User: The target is a CRM domain-containing protein from Desulfobulbaceae.

Target sequence: MNMTEQAPPSLDLTSGQKKSLRSLGHHLEPVVHVGKEGFSPALLKSMDAALKAHELIKIKLGQNCPVERNAAGPELARMSGAALVQVIGRMILLFRPNPELSQGKRIVV

Starting nanobody, numbered sequentially along the chain: QWQLVESGGGLVQAGGSLRLSCTASGFTVGEVPMGWYRQTAGNEREWVAFIDDSGSTDYADSVEGRFTISRDNAKNTVYLQMNSLKPEDTAVYYCAAHDFESGGYRIDTYWGQGTPVTVSS

Structure prediction before any mutation:
Amino acid sequence: MNMTEQAPPSLDLTSGQKKSLRSLGHHLEPVVHVGKEGFSPALLKSMDAALKAHELIKIKLGQNCPVERNAAGPELARMSGAALVQVIGRMILLFRPNPELSQGKRIVV
Amino acid sequence: QWQLVESGGGLVQAGGSLRLSCTASGFTVGEVPMGWYRQTAGNEREWVAFIDDSGSTDYADSVEGRFTISRDNAKNTVYLQMNSLKPEDTAVYYCAAHDFESGGYRIDTYWGQGTPVTVSS
Repeated sequence: MNMTEQAPPSLDLTSGQKKSLRSLGHHLEPVVHVGKEGFSPALLKSMDAALKAHELIKIKLGQNCPVERNAAGPELARMSGAALVQVIGRMILLFRPNPELSQGKRIVV
Repeated sequence: QWQLVESGGGLVQAGGSLRLSCTASGFTVGEVPMGWYRQTAGNEREWVAFIDDSGSTDYADSVEGRFTISRDNAKNTVYLQMNSLKPEDTAVYYCAAHDFESGGYRIDTYWGQGTPVTVSS
């Protein structure tokens, strides 16, 4: 009779946790930009590095991005293993916890 | 350097009220988002309330309608008014400030040392 370890629940965010993250995200500048090549392997590598370093990142879809705006957020979240926190226009806010970051760099939800 | 000092915690009976204070130094309250968090023994710290630099506020579902976050920029202080307290509100309460560094895409969070609140039945 063993307790099953569950995956961290950070990807299953409550409405309250999303509220906190959106407030923080309001102040973020985009760290990743999606251009005319869309969701390239280079983009995915950049997103992975940014999520590892910051946990909460903002992505900007350029005007030349071929991916439809309404589809981009959910697809970026799926491809990066991140939770989709918010979509406003061409700005997408993603959250993926990294327990290896120091305490001051971790975002508590 | 940024520092936060919480005060106002204590022992209160269920249904009672407390007002927590968080006095900042090294930065100006109102220029960065700030929040209150709480932690019970054996659990991770959880979000309670938030106030951003525009003055907009938000609350965890478990405290909405009972708790109010506010600030007094002249005193460089953020408050948490806690009303209709319940035993499940028993925790150490922490103030946090979120500094946006490195071109605006990184967040550094600064914490106070916490103020304990005990709500007895």

All structures and outcomes here are computed, and none has been confirmed by experiment.

What happens to the binder with leucine in place of Phe100, leucine in place of Gly104 and glutamine in place of Tyr105?

Expert: Computed binding goes down sharply, so the start remains the working design. These CDR3 mutations replace Phe100, which lies against target Leu24, His27 and Leu28; Gly104, whose backbone hydrogen-bonds to that of target Glu29; and Tyr105, which meets target Val31. The variant cannot be placed reliably, and no single mutation can be blamed.

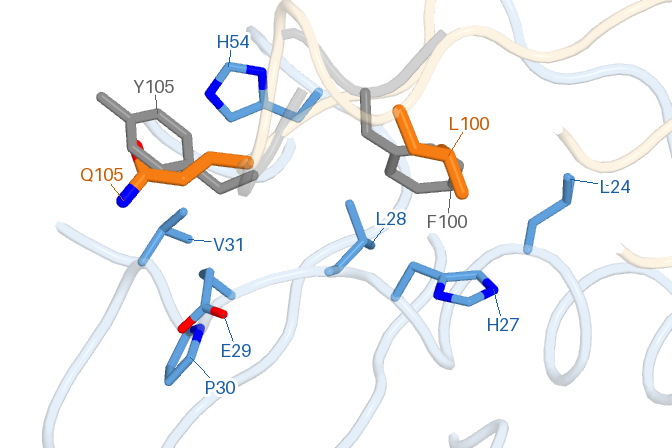
Binder Gln105 and Leu100 are shown near target Leu24, His27, Leu28 and Val31, with old side chains gray, new ones orange and target residues blue. Here and below, any dashes link polar atoms that lie close in one sampled model; some don't hold up in repeat predictions, and the text doesn't count them.

User: What about tyrosine in place of Phe50, phenylalanine in place of Gly103 and serine in place of Arg106?

Expert: The set is predicted to be neutral and is not kept. Tyr50 in CDR2 hydrogen-bonds to the backbone of target Ser23 but gives up target Leu24. Ser106 still meets target His54 and removes a positive charge near target Lys105, while position 103 stays peripheral. Gains and losses may cancel.

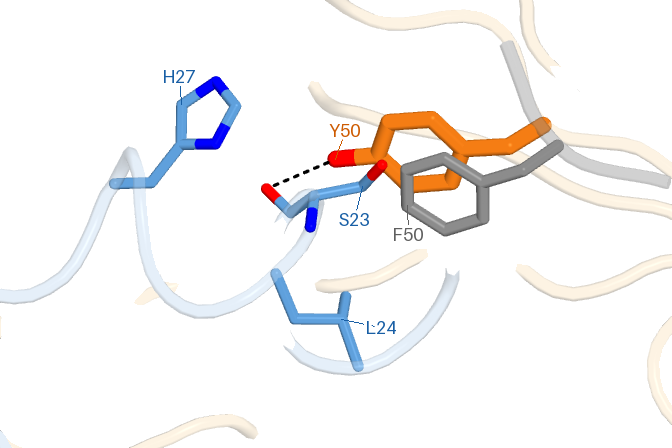
Tyrosine replaces binder Phe50 beside target Ser23, Leu24 and His27.

User: And lysine in place of Asp52?

Expert: It ranks better and joins the working design. The CDR2 aspartate only grazes target His27, whereas the longer lysine rests against target Ser23. Binder Asp58 also trades its salt bridge with target Lys19 for a hydrogen bond to Ser23. A closer fit around that serine may outweigh the packing lost elsewhere.

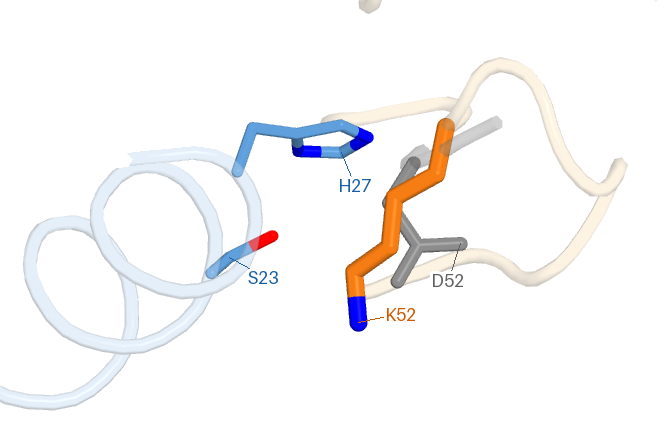
Lysine replaces binder Asp52 near target Ser23 and His27.

User: How do arginine in place of His98 and threonine in place of Asp108 fare?

Expert: The pair is predicted to be strongly deleterious. In the working design, His98 touches target Leu24 and Asp108 forms a salt bridge with target Lys105. Adding a positive charge and removing a negative one plausibly suits that lysine poorly, but there is no dependable pose to check.

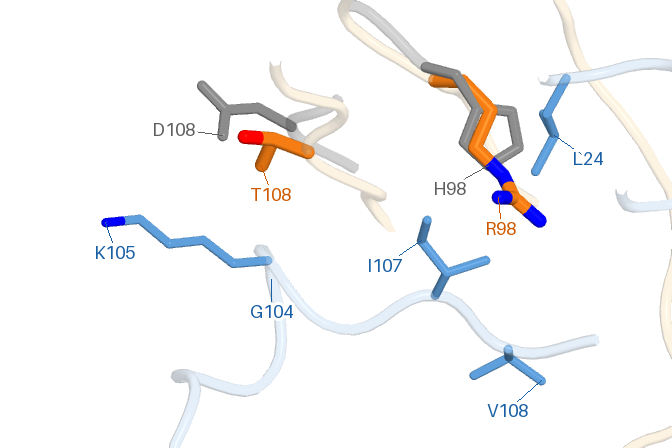
Arginine and threonine replace binder His98 and Asp108 near target Leu24 and Lys105.

User: What comes of leucine in place of Pro33 with glutamine in place of Arg106?

Expert: Computed binding goes up, and both are carried forward. Position 33 in CDR1 shifts from target His27 to the hydrophobic Leu24. Gln106 hydrogen-bonds to target His54 and lies along target Lys105 without arginine's repelling charge. Either could help; this round does not separate them.

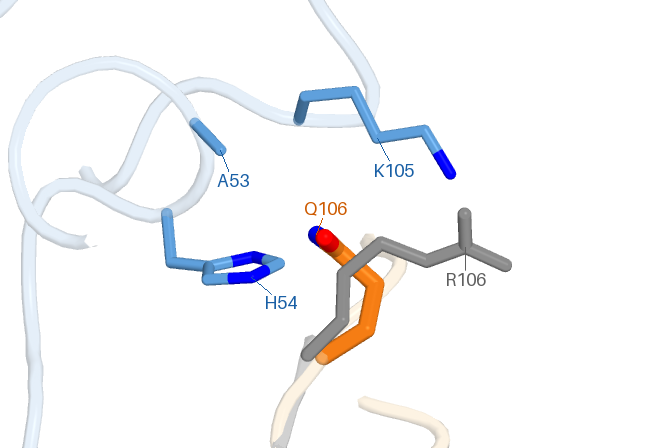
Glutamine replaces binder Arg106 beside target His54 and Lys105.

User: And glutamate in place of His98?

Expert: That ranks far worse. Glutamate still reaches target Leu24, but burying a carboxylate against leucine is probably costly. Binder Thr109 also loses its backbone hydrogen bond to target Gly104, and binder Trp111 leaves target Gln103.

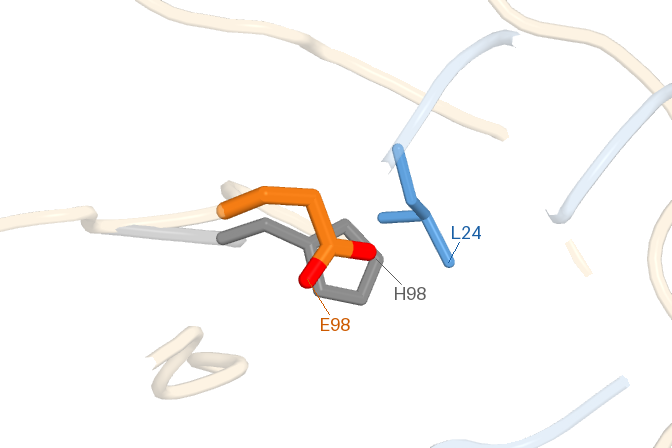
Glutamate replaces binder His98 next to target Leu24.

User: What does tyrosine in place of the binder's Ile107 do?

Expert: Computed binding goes down a long way. Isoleucine nestles against target Leu24 and Leu28, while tyrosine meets the target's own Ile107 instead. The ring seems too bulky and appears to displace CDR3: binder Phe100 loses target Leu28, and binder Gly104 and Gln106 lose their hydrogen bonds to the target.

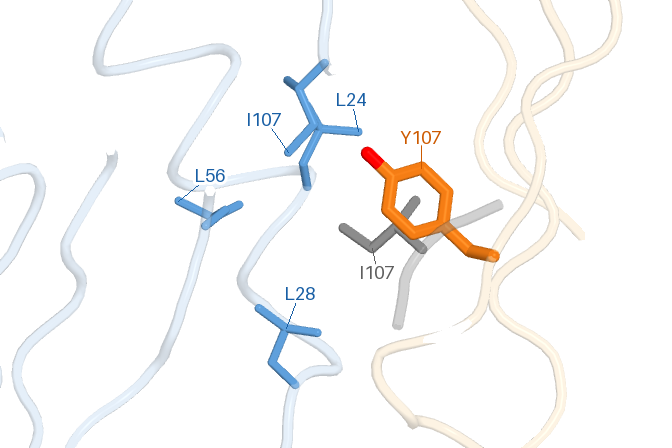
Tyrosine replaces binder Ile107 among target Leu24, Leu28, Leu56 and Ile107.

User: How about tyrosine in place of Gly103?

Expert: The ranking is about level, so glycine stays. Either residue merely brushes target Glu29, suggesting that the added ring finds little to engage.

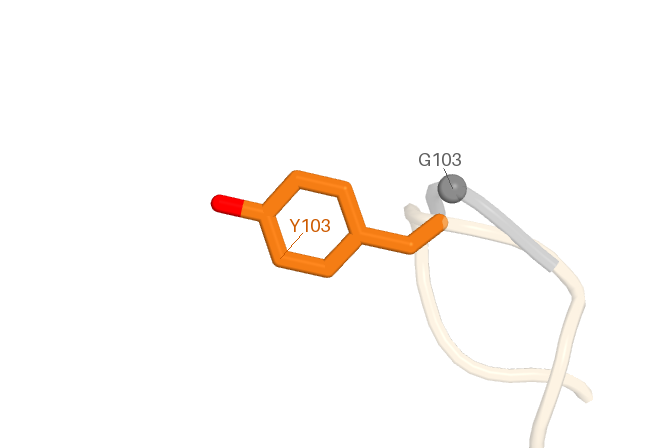
Tyrosine replaces binder Gly103, with no target residue near enough to draw.

User: And phenylalanine in place of Tyr105?

Expert: This mutation is predicted to be neutral and is set aside. Both rings cover target Glu29, Pro30 and Val31, so the hydroxyl looks dispensable. Phenylalanine also reaches target His54, while binder Phe100 slips off target Leu28.

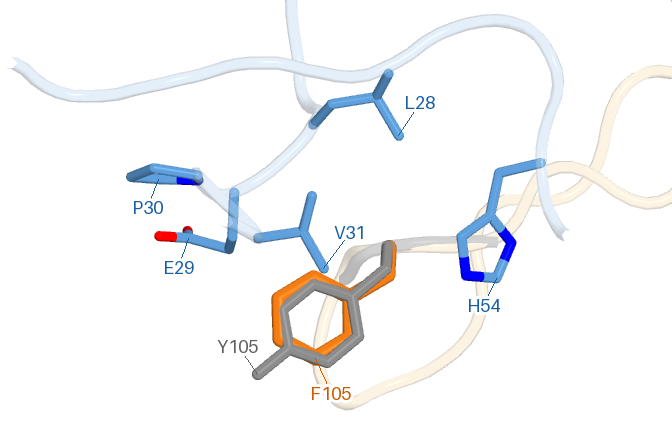
Phenylalanine replaces binder Tyr105 near target Glu29, Pro30, Val31 and His54.

User: What follows from methionine in place of Leu33, alanine in place of Glu101 and arginine in place of Tyr105?

Expert: Together they are predicted to be beneficial, and all enter the working design. Met33 keeps target Leu24 and adds Ser23, and binder Phe100 regains target His27. Glu101 only skims target Lys105, and alanine makes no lasting contact. Arg105 retains target Val31 but not Glu29 or Pro30. This round alone cannot assign the credit.

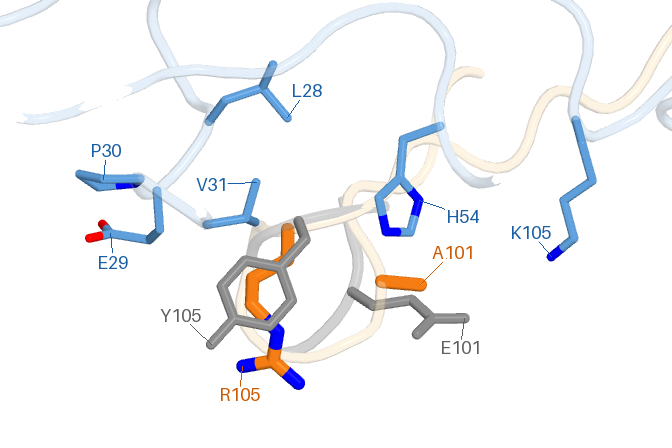
Arginine and alanine replace binder Tyr105 and Glu101, shown with target Glu29, Val31 and Lys105.

User: What about leucine in place of Met33?

Expert: It ranks worse, so methionine stays. Leucine holds target Leu24 but loses Ser23. This isolates a contribution from methionine, whose longer, flexible side chain probably spans the two helix residues more easily.

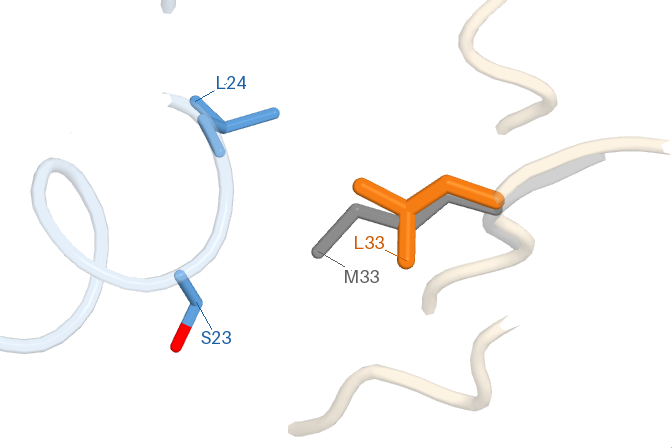
Leucine replaces binder Met33 beside target Ser23 and Leu24.

User: Suppose the binder has arginine in place of Tyr59, histidine in place of Gly104 and glutamate in place of Ile107?

Expert: Computed binding goes down steeply. Position 59 keeps its backbone hydrogen bond to target Lys19, but the backbone bond to target Glu29 passes from position 104 to binder Gly103. Glu107 abandons target Leu24 and Leu28. A charge facing those leucines is a likely cause, though it is not tested alone.

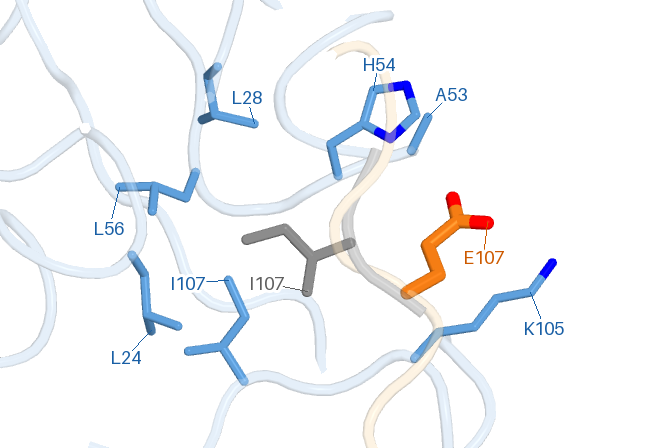
Glutamate replaces binder Ile107, shown with target Leu24, Leu28 and Lys105.

User: And threonine in place of Asp58?

Expert: Computed binding is essentially unchanged, and aspartate is retained. Threonine loses the hydrogen bond to target Ser23 and makes only glancing contact, so that bond seems to matter little by itself.

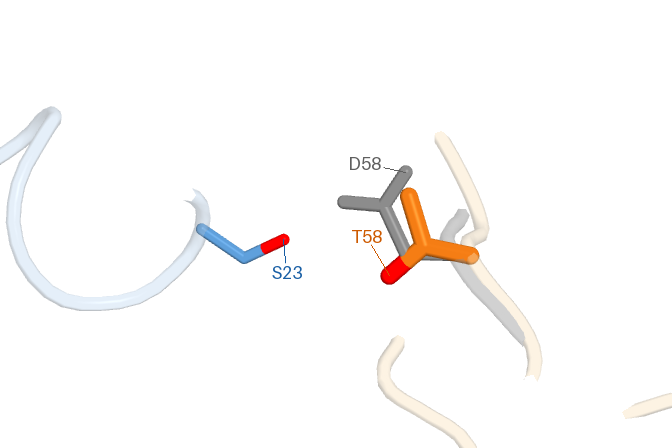
Threonine replaces binder Asp58 near target Ser23.

User: How does the binder do with glutamate in place of Phe50, phenylalanine in place of Tyr59 and proline in place of Gly104?

Expert: It ranks much worse. Phe50 spreads over target Ser20, Ser23 and Leu24, whereas glutamate offers just a hydrogen bond to Ser23. Phe59 and Pro104 preserve their backbone bonds, but binder Met33 and Phe100 lose target Leu24 and Leu28, respectively. Poorer coverage of the leucines may explain the result, and proline could also strain the loop.

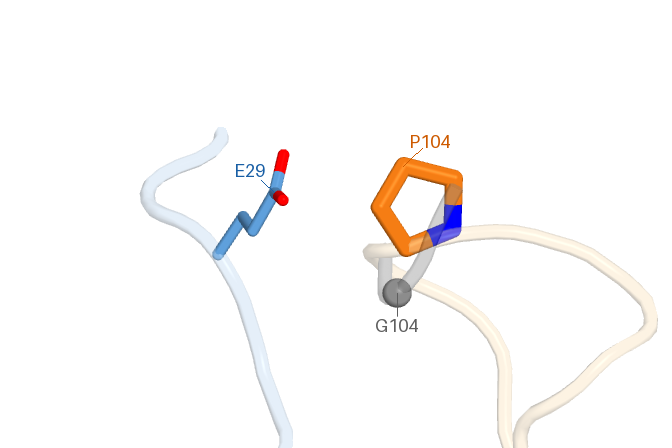
Proline replaces binder Gly104 beside target Glu29.

User: What about valine in place of Phe50, lysine in place of Arg105 and leucine in place of the binder's Ile107?

Expert: The combination is predicted to be highly deleterious. Valine scarcely reaches target Ser23 and misses Ser20 and Leu24. The new lysine keeps target Val31, while Leu107 holds target Leu24 but exchanges Leu28 for target Ile107. Each mutation preserves hydrophobicity or charge, so size and shape probably matter too.

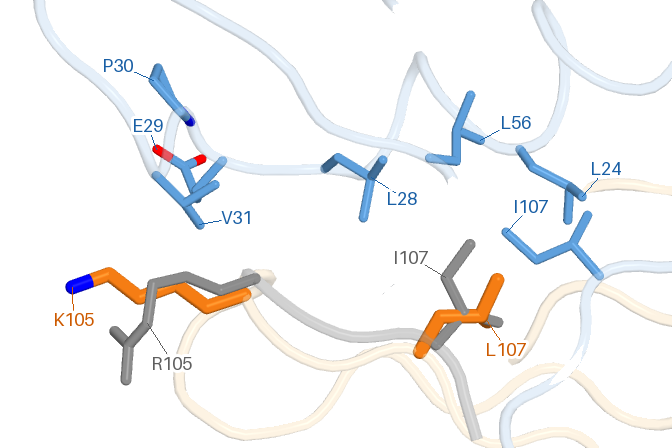
Leucine and lysine replace binder Ile107 and Arg105 near target Leu24, Leu28 and Val31.

User: And threonine in place of Phe50 with tryptophan in place of Phe100?

Expert: Computed binding goes down. Trp100 keeps target Leu24, His27 and Leu28 and adds a hydrogen bond to the Leu24 backbone, but Thr50 has no stable partner. Losing the ring at position 50 is the likelier cause, although neither mutation is isolated.

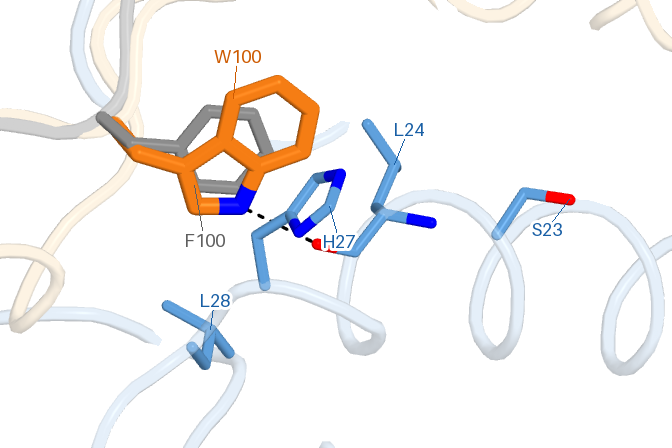
Tryptophan replaces binder Phe100 against target Leu24, His27 and Leu28.

User: Which design ranks best overall?

Expert: The working design from the tenth round, which ranks far better than the start and has a confidently predicted interface. It carries Met33, Lys52, Ala101, Arg105 and Gln106.

Its sequence: QWQLVESGGGLVQAGGSLRLSCTASGFTVGEVMMGWYRQTAGNEREWVAFIKDSGSTDYADSVEGRFTISRDNAKNTVYLQMNSLKPEDTAVYYCAAHDFASGGRQIDTYWGQGTPVTVSS

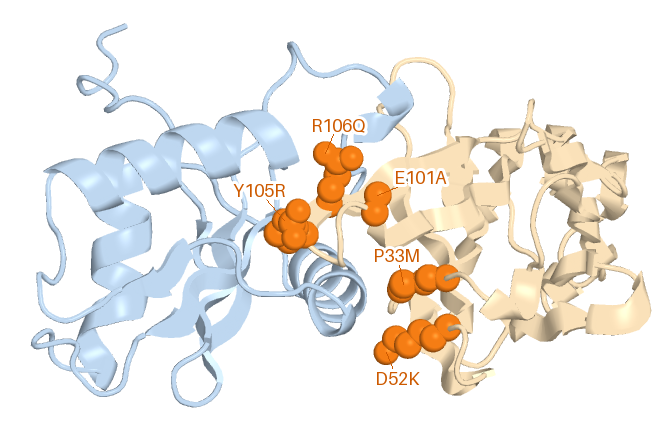
The final complex shows the target in pale blue and the binder in pale orange, with side chains that differ from the start as orange spheres.

User: What does this target want from a binder?

Expert: The predictions favor close hydrophobic coverage of target Leu24 and Leu28. Binder Phe100 and Ile107 meet both, while Met33, Phe50 and His98 surround Leu24. That suggests aromatic rings at 50 and 100, isoleucine at 107, histidine at 98 and methionine over leucine at 33.

Around this core, they favor lysine over aspartate at 52, beside target Ser23, and possibly neutral, polar glutamine at 106, beside target His54 and Lys105. The modelled interface also uses backbone bonds from binder Gly104 and Thr109, acidic partners for target Lys19 and Lys105, and framework Tyr37, Arg45 and Trp111 against target Val108, though their separate contributions are untested. Binder positions 58, 103 and 105 tolerate some variation.

The predictions disfavor glutamate at 98 and tyrosine at 107 most directly. Combined mutations also argue against arginine at 98, a charge at 107, and small or acidic side chains at 50.